# Designing a minibinder for a SmpA / OmlA family protein

Target, a Hymenobacteraceae SmpA / OmlA family protein or one domain of it: MYAKVGCCNFEVREPQMKTYYFYTLLLMLLLGCADPARIEGFDSDKWQQDKRGCQGQRSTMVKEFDGIRRELYGRPEEEVKDILGKPDAEQLMRRGQRVFIYYFEPGSHCNERNKLSEANRAEVRFNALSKVSEITYLRPLPVSN

Starting binder, 63 residues: NDYEKYLAGEEFEAMPEEARQRLRRFKEQLDYYRERGDKERFEETFRQFRNRYEEYKEEYLDQ

The two are predicted to dock like this:
């Protein structure tokens, strides 16, 4: 870094590469990164911490998930990943339509990476414009009544 | 019930087992919502069921 403090202060002790890190970080902050998409009333961090539903935490969130179901429609893939995290699995339907799979509960998928299990899950389907167009469950969620 | 007729026909029986199982999963959900009077989720699920059935028909039975 060539930050010359024309004052009595000494030069920065750190290597110039470290100084570039500071300016690069400041520049990124000044460019204003977009906040990740979130939905009020849904704890995205808690949901995402339970990877593939294998720790049982997502099972306690089925009402929360179903309650935001309508707010997911029309969102692009990036926003779905912001809210729900990396899909636990992906499928490709006809005409290139992608489906993101999110398990609600543990199952054999926790020990077998290349197979879908029969554990309950949400299937978030995107249309040809990569916008959420369908959300289906494998089995009914116990949220009616 | 209209959705049960889809699973009683020759088109359904000609589909691969995986497709038939997925459609049976839809029927389970439709039965669940019907029994509880949940019209909103029933109608949403029925639309998705019909769309999936038509996709399987196009994929496995056309030509």
């Amino acid at each position: 870094m060539y930050a010359k403090v024309g004052c009595c202060n000494f030069e920065v002790r750190e290597p110039q590469m470290k100084t570039y890190y500071f300016y690069t970080l400041l520049l990124m902050l000044l460019l204003g990164c977009a906040d990740p998409a979130r939905i009020e009333g849904f704890d995205s961090d808690k949901w995402q911490q339970d990877k593939r539903g294998c720790q049982g935490q997502r099972s306690t969130m089925v009402k929360e998930f179903d309650g935001i179901r309508r707010e997911l429609y029309g969102r692009p893939e990036e926003e779905v990943k912001d809210i729900l995290g990396k899909p636990d699995a992906e499928q490709l339907m006809r005409r290139g339509q992608r489906v993101f799979i999110y398990y609600f509960e543990p199952g054999s998928h926790c020990n077998e990476r290349n197979k879908l299990s029969e554990a309950n899950r949400a299937e978030v389907r995107f249309n040809a414009l990569s916008k959420v167009s369908e959300i289906t469950y494998l089995r009914p969620l116990p949220v009616s009544n | 019930n209209d959705y049960e007729k889809y699973l009683a026909g020759e088109e359904f029986e000609a589909m691969p087992e995986e497709a038939r199982q997925r459609l049976r999963r839809f029927k389970e959900q439709l039965d669940y919502y019907r029994e509880r009077g949940d019209k909103e989720r029933f109608e949403e699920t029925f639309r998705q069921f019909r769309n999936r059935y038509e996709e399987y028909k196009e994929e496995y039975l056309d030509q």

The binder's helices 3 and 4 face the site. There, target strands present M93, R94, R121, E123, R125 and E134 through Y137, flanked by loop residues Y73, R95, E118 and L138 through P140, and by helical D66, R69 and R70.

Each step mutates the template, the best binder so far. All structures, and all gains, losses and ties in binding, are computed rather than measured.

## Step 1: F26Y

Binder F26, in helix 3, packs against target T136. Does binding survive F26Y intact?

Prediction: No, it weakens, so F26 stays. Tyrosine only grazes T136, and binder R22 loses its hydrogen bond to that threonine. The added hydroxyl may fit poorly where a plain nonpolar ring rests.

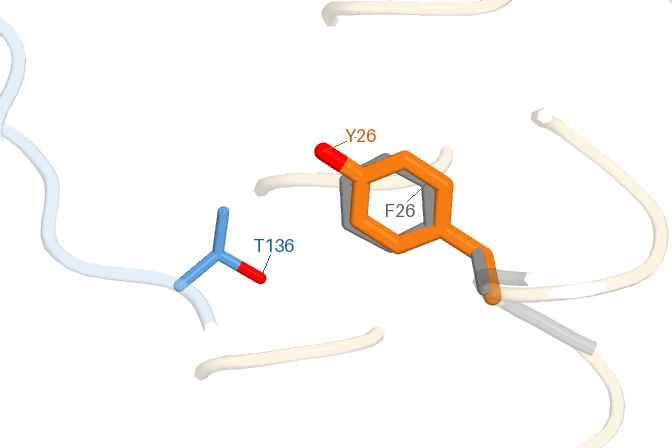
F26Y beside target T136, with the old side chain gray, the new one orange and target residues blue. Here and below, any dashes link polar atoms that lie close in one sampled model; the description keeps to bonds found in a majority of the models.

## Step 2: R34A

Binder R34, in helix 3, has no lasting contact with the target. Imagine the template with only R34A changed. How would its affinity compare?

Prediction: Lower, and R34 is retained. Alanine makes no steady contact either, but binder R22 and Q48 lose contacts with target T136, and binder R25 loses its salt bridge to target E118. The effect is presumably indirect.

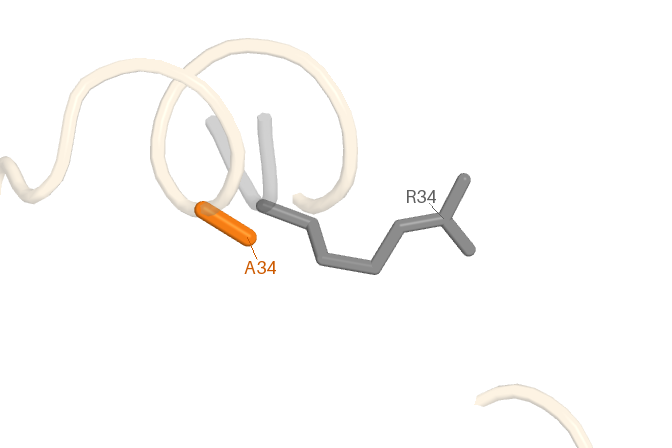
R34A, with no target residue close enough to draw.

## Step 3: Y33Q

Binder Y33, in helix 3, brushes target Y137 and P140. If we introduce Y33Q, does binding go down?

Prediction: Yes, it drops, so Y33 stays. Glutamine holds no steady contact, and although new packing appears elsewhere, binder E58 loses its salt bridge to target R94. Even a lightly engaged tyrosine may help seat the helix.

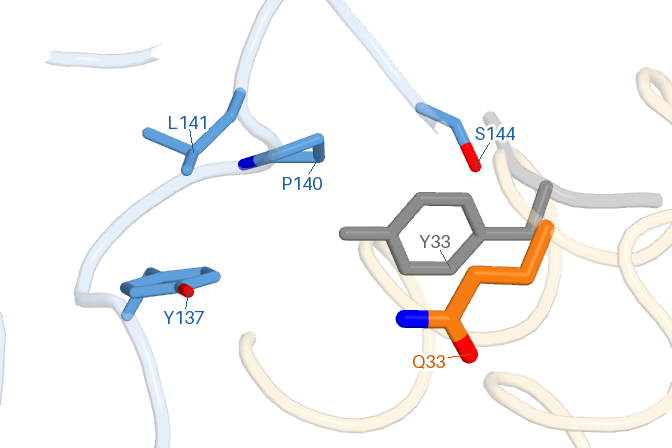
Y33Q near target Y137, P140, L141 and S144.

## Step 4: Y33F

Y33F keeps the binder ring that skims target Y137 and P140 but removes its hydroxyl. Does binding come through intact?

Prediction: No, it weakens, and the template is unchanged. Phenylalanine also fails to keep a steady contact. With step 3, this suggests that the whole tyrosine matters, though no specific bond explains why.

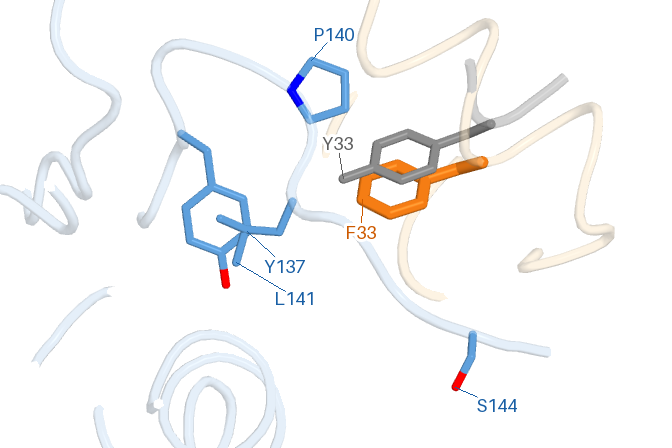
Y33F near target Y137, P140, L141 and S144.

## Step 5: R41Y

Binder R41, in helix 4, forms a salt bridge with target D66, close to the like charge of target R69. How would a version differing only by R41Y compare?

Prediction: Much lower affinity, so R41 stays. No bound arrangement can be modelled with confidence. Tyrosine cannot reproduce arginine's pairing with D66, which may help anchor the binder.

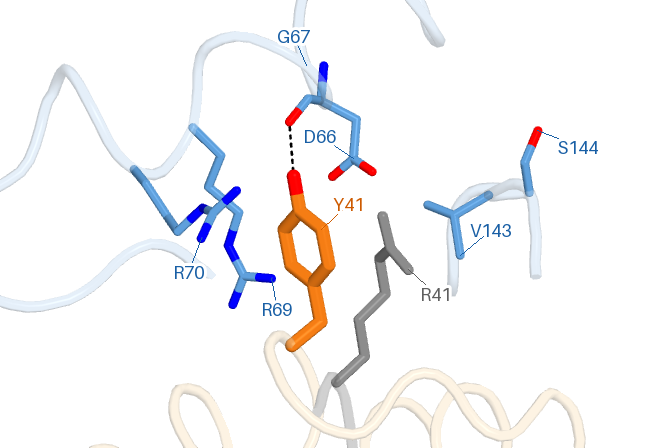
R41Y among target D66, R69, R70 and V143.

## Step 6: Q48R

Binder Q48, in helix 4, packs against target E134 and T136 and hydrogen-bonds to the backbone of target I135. Does binding go down with Q48R?

Prediction: Yes, sharply, and Q48 is retained. Arginine rests against target Y73 instead, and the binder shifts, breaking the hydrogen bond from its E44 to Y73. The longer side chain probably cannot fit against the strand as glutamine does.

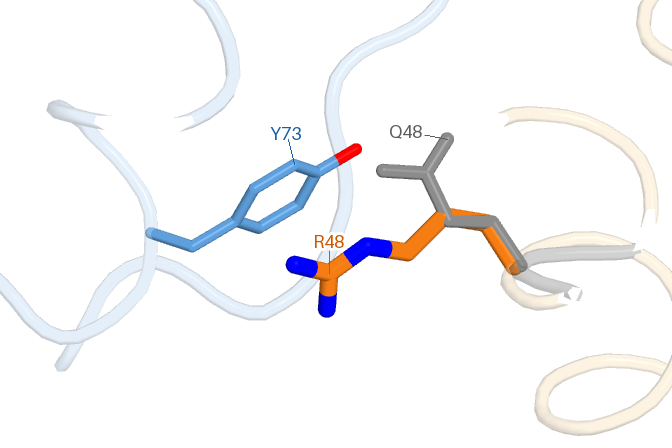
Q48R near target Y73, with the old binder laid onto the new pose.

## Step 7: E40S

Binder E40, in helix 4, forms a salt bridge with target R70. Does binding survive E40S intact?

Prediction: No, it weakens, so E40 stays. Serine hydrogen-bonds to R70, but binder R22 and Q48 lose contacts with target T136, and binder R52 leaves target M93. These distant losses may matter more than the missing charge.

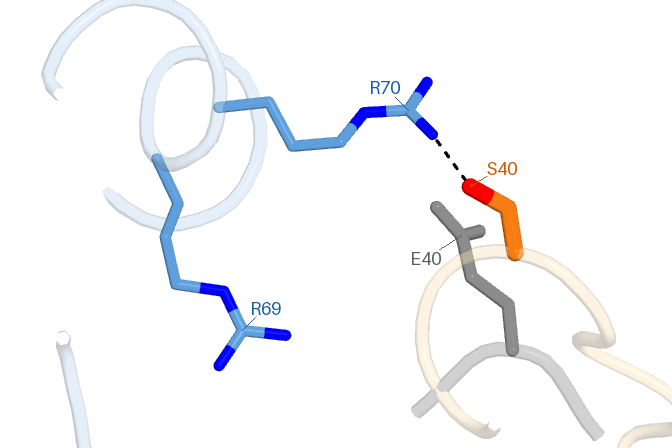
E40S beside target R69 and R70.

## Step 8: Q29A

Binder Q29, in helix 3, hydrogen-bonds to the backbone of target Y137 and L138 and packs against target R139 and P140. Imagine changing only Q29A. How would affinity compare?

Prediction: Higher, and Q29A enters the template. Alanine keeps just the P140 contact, but binder Y33 now packs there too, and binder R52 gains a salt bridge to target E123. A small side chain may let the helix settle against the loop, outweighing the lost hydrogen bonds.

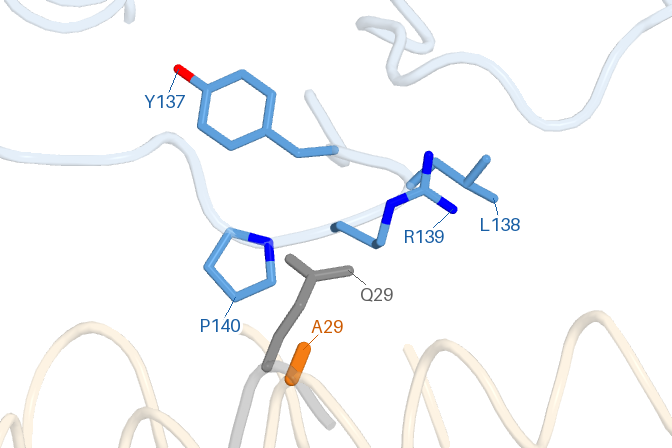
Q29A beside target Y137, L138, R139 and P140.

## Step 9: E18K

Binder E18, in helix 3, makes no steady target contact. If we reverse its charge with E18K, does binding go down?

Prediction: No, it holds about steady, and the mutation is not adopted. Lysine also stays clear of the target, which probably explains the tolerance.

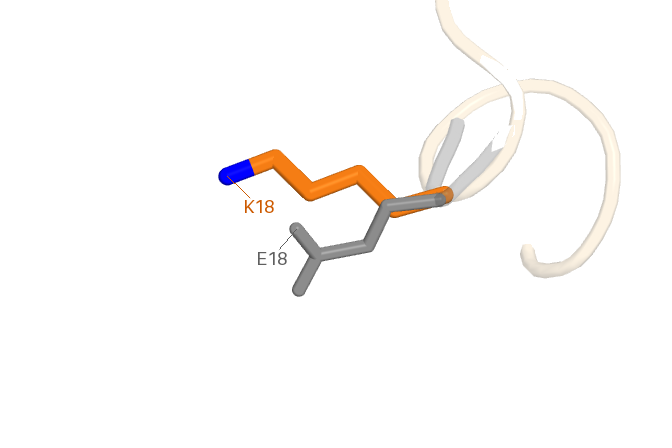
E18K, with no target residue within drawing range.

## Step 10: R22K

Binder R22, in helix 3, forms a salt bridge with target E123, packs against target L138 and lies near positively charged target R121. Does binding survive R22K intact?

Prediction: Yes, roughly intact, though without a gain R22 stays. Lysine keeps the E123 bridge, while binder R52 switches from E123 to target E134. Either positive side chain seems adequate here.

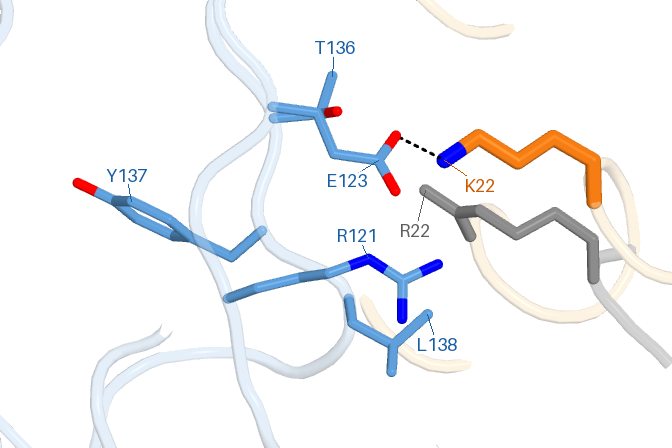
R22K among target R121, E123, T136 and L138.

## Step 11: Y32R

Binder Y32, in helix 3, lies against target P140. How would the template's affinity change with Y32R alone?

Prediction: It falls steeply, so Y32 stays. The binder docks differently, with the arginine forming a salt bridge to target D35, outside the original site. Aromatic rings pack well on proline, and losing that pairing may unseat the helix.

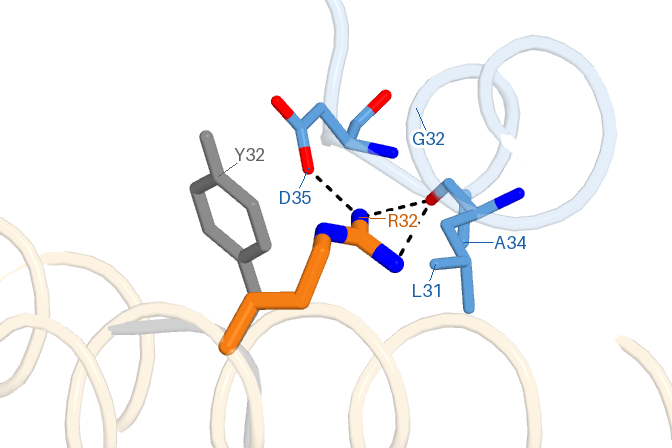
Y32R near target L31, A34 and D35, with the old binder laid onto the new pose.

## Step 12: R41K

R41K preserves the positive charge with which binder R41 meets target D66, next to target R69. Does binding go down?

Prediction: Yes, a great deal, and R41 is kept. Lysine still bridges to D66 and also packs against R69, so the contacts do not explain the loss. Since tyrosine also fares badly, arginine's reach and flat guanidinium group may matter beyond charge.

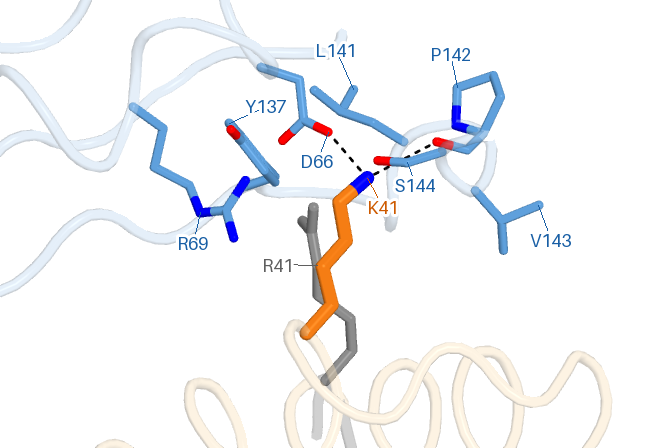
R41K among target D66, R69, Y137 and V143.

## Step 13: R22Y

R22Y puts a neutral ring where binder R22 pairs with target E123 and touches target L138. Does binding stay intact?

Prediction: No, it weakens greatly, so R22 remains. Tyrosine offers E123 only a hydrogen bond, and binder R52 also loses its bridge to that glutamate. Given the tolerance for lysine, position 22 appears to need positive charge.

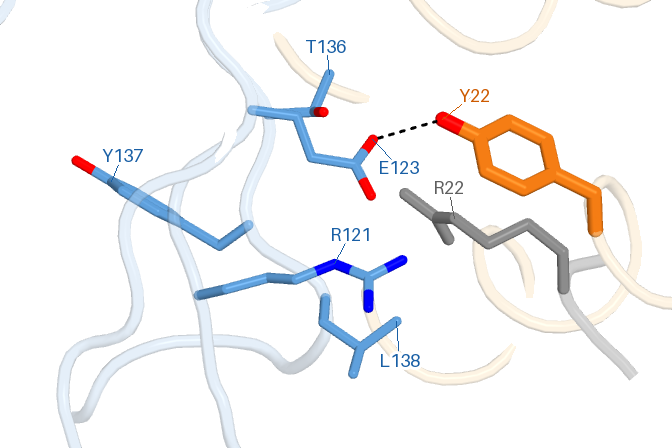
R22Y among target R121, E123, T136 and L138.

## Step 14: Q48N

Binder Q48 rests on target E134 and T136 and bonds to the target's I135 backbone. Imagine shortening it with Q48N. How would affinity compare?

Prediction: Lower, so Q48 stays. Asparagine keeps the E134 and I135 contacts but trades packing on T136 for a hydrogen bond. With both a longer and a shorter replacement losing, glutamine's length seems to suit this spot.

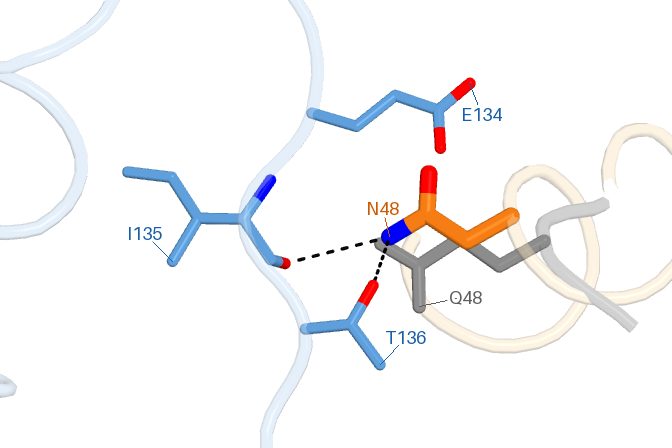
Q48N against target E134, I135 and T136.

## Step 15: E40R

E40R reverses the charge of binder E40, the salt-bridge partner of target R70. Does binding go down?

Prediction: No, it holds about steady, and the template keeps E40. The bridge disappears and arginine sits near positive target R69, but binder Y32 and Y33 gain backbone hydrogen bonds to target V143 and L141, respectively. These may compensate, and the R70 bridge looks dispensable.

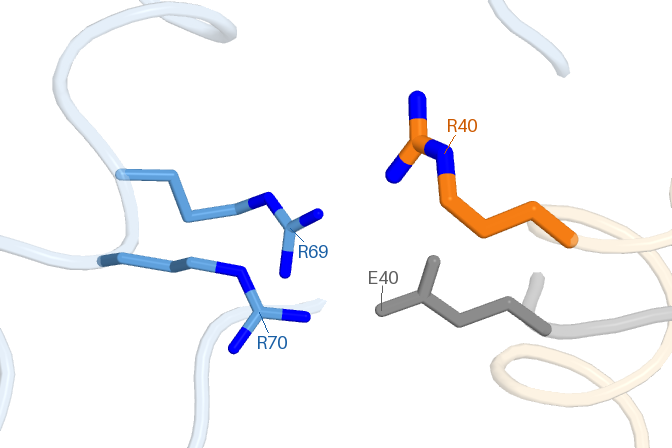
E40R beside target R69 and R70.

## Step 16: R25Y

Binder R25, in helix 3, forms a salt bridge with target E118 and packs against target L138, near the like charge of target R139. Does binding survive R25Y intact?

Prediction: Yes, and it improves, so R25Y joins the template. Tyrosine hydrogen-bonds to E118 and packs against E118, L138 and R139. It likely gains by covering more surface and removing repulsion while still offering the glutamate a partner.

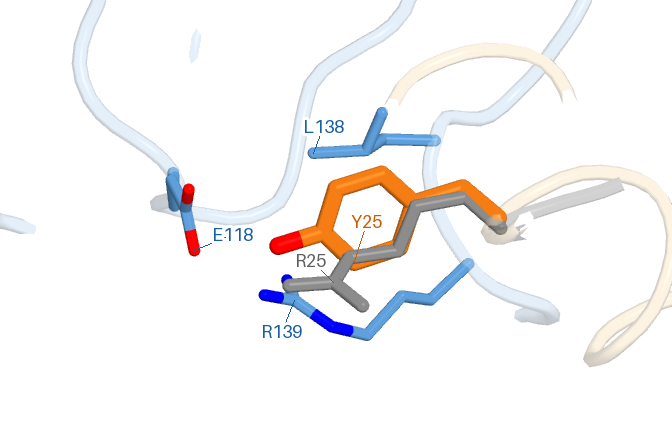
R25Y among target E118, L138 and R139.

## Step 17: N1P

Binder N1, in the N-terminal loop, has no lasting target contact. How would a version differing only by N1P compare?

Prediction: Comparable affinity, and N1 stays. Proline is similarly uninvolved, and its rigidity probably matters little at the chain's end.

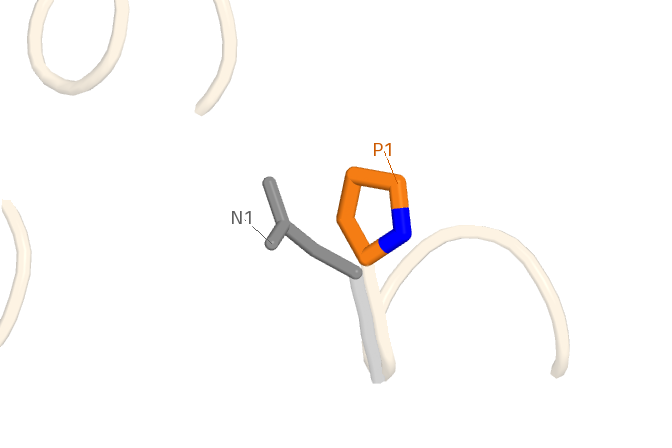
N1P, with no target residue near enough to show.

## Step 18: E55D

Binder E55, in helix 4, forms a salt bridge with target R125. If we introduce E55D, does binding go down?

Prediction: No, it goes up, and E55D is carried forward. Aspartate keeps the R125 bridge, adds another to target R94, and packs against target M93 and R94. Binder N51 gains hydrogen bonds to R94, while binder E58 and E59 lose theirs. The shorter acid seems to draw R94 into a better position.

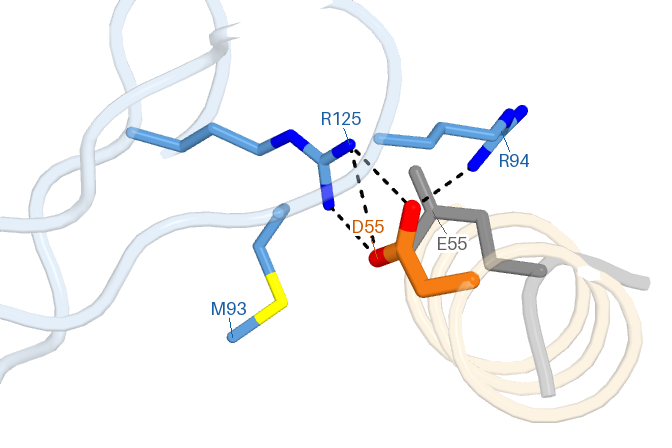
E55D among target M93, R94 and R125.

## Step 19: A29Y

Binder A29 sits against target P140. Does binding survive A29Y intact?

Prediction: No, it weakens greatly, so A29 stays. Tyrosine hydrogen-bonds to the backbone of target Y137 and packs against Y137, R139 and P140, but binder Y33 loses its hold on P140. As with glutamine, a larger residue makes more contacts of its own yet may crowd out its neighbour.

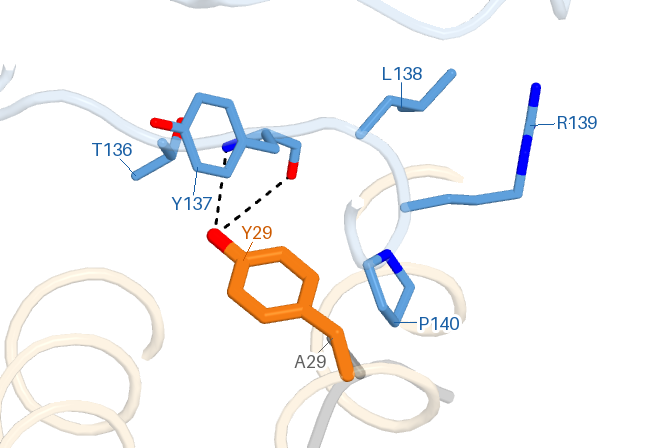
A29Y beside target Y137, L138, R139 and P140.

## What this target wants

The best design combines R25Y, Q29A and E55D. Its interface is modelled with confidence, and it is predicted to bind far better than the starting binder.

Final binder: NDYEKYLAGEEFEAMPEEARQRLRYFKEALDYYRERGDKERFEETFRQFRNRYEDYKEEYLDQ

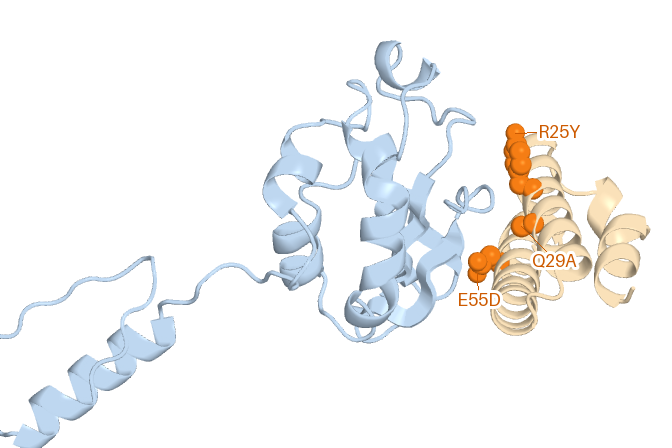
The final complex, with the target pale blue, the binder pale orange and the side chains that differ from the start as orange spheres.

Along binder helix 3, the predictions favor a positive residue at 22 for target E123, tyrosine at 25 for target E118, L138 and R139, and phenylalanine at 26 on target T136. Around target P140, they favor a small alanine at 29 with tyrosines at 32 and 33.

Along binder helix 4, they favor arginine specifically at 41 for target D66, glutamine at 48 against target E134 through T136, and aspartate at 55 for target R94 and R125. Binder E44, N51 and R52 also engage the target, but their preferences are untested.

The predictions argue against bulk at binder position 29, a different length at 48, and replacing R41 or the tyrosines beside target P140. Binder positions 1 and 18 tolerate the mutations tried, and 40 tolerates arginine but not serine. Even so, R34A warns that a residue without target contacts can still matter to predicted binding.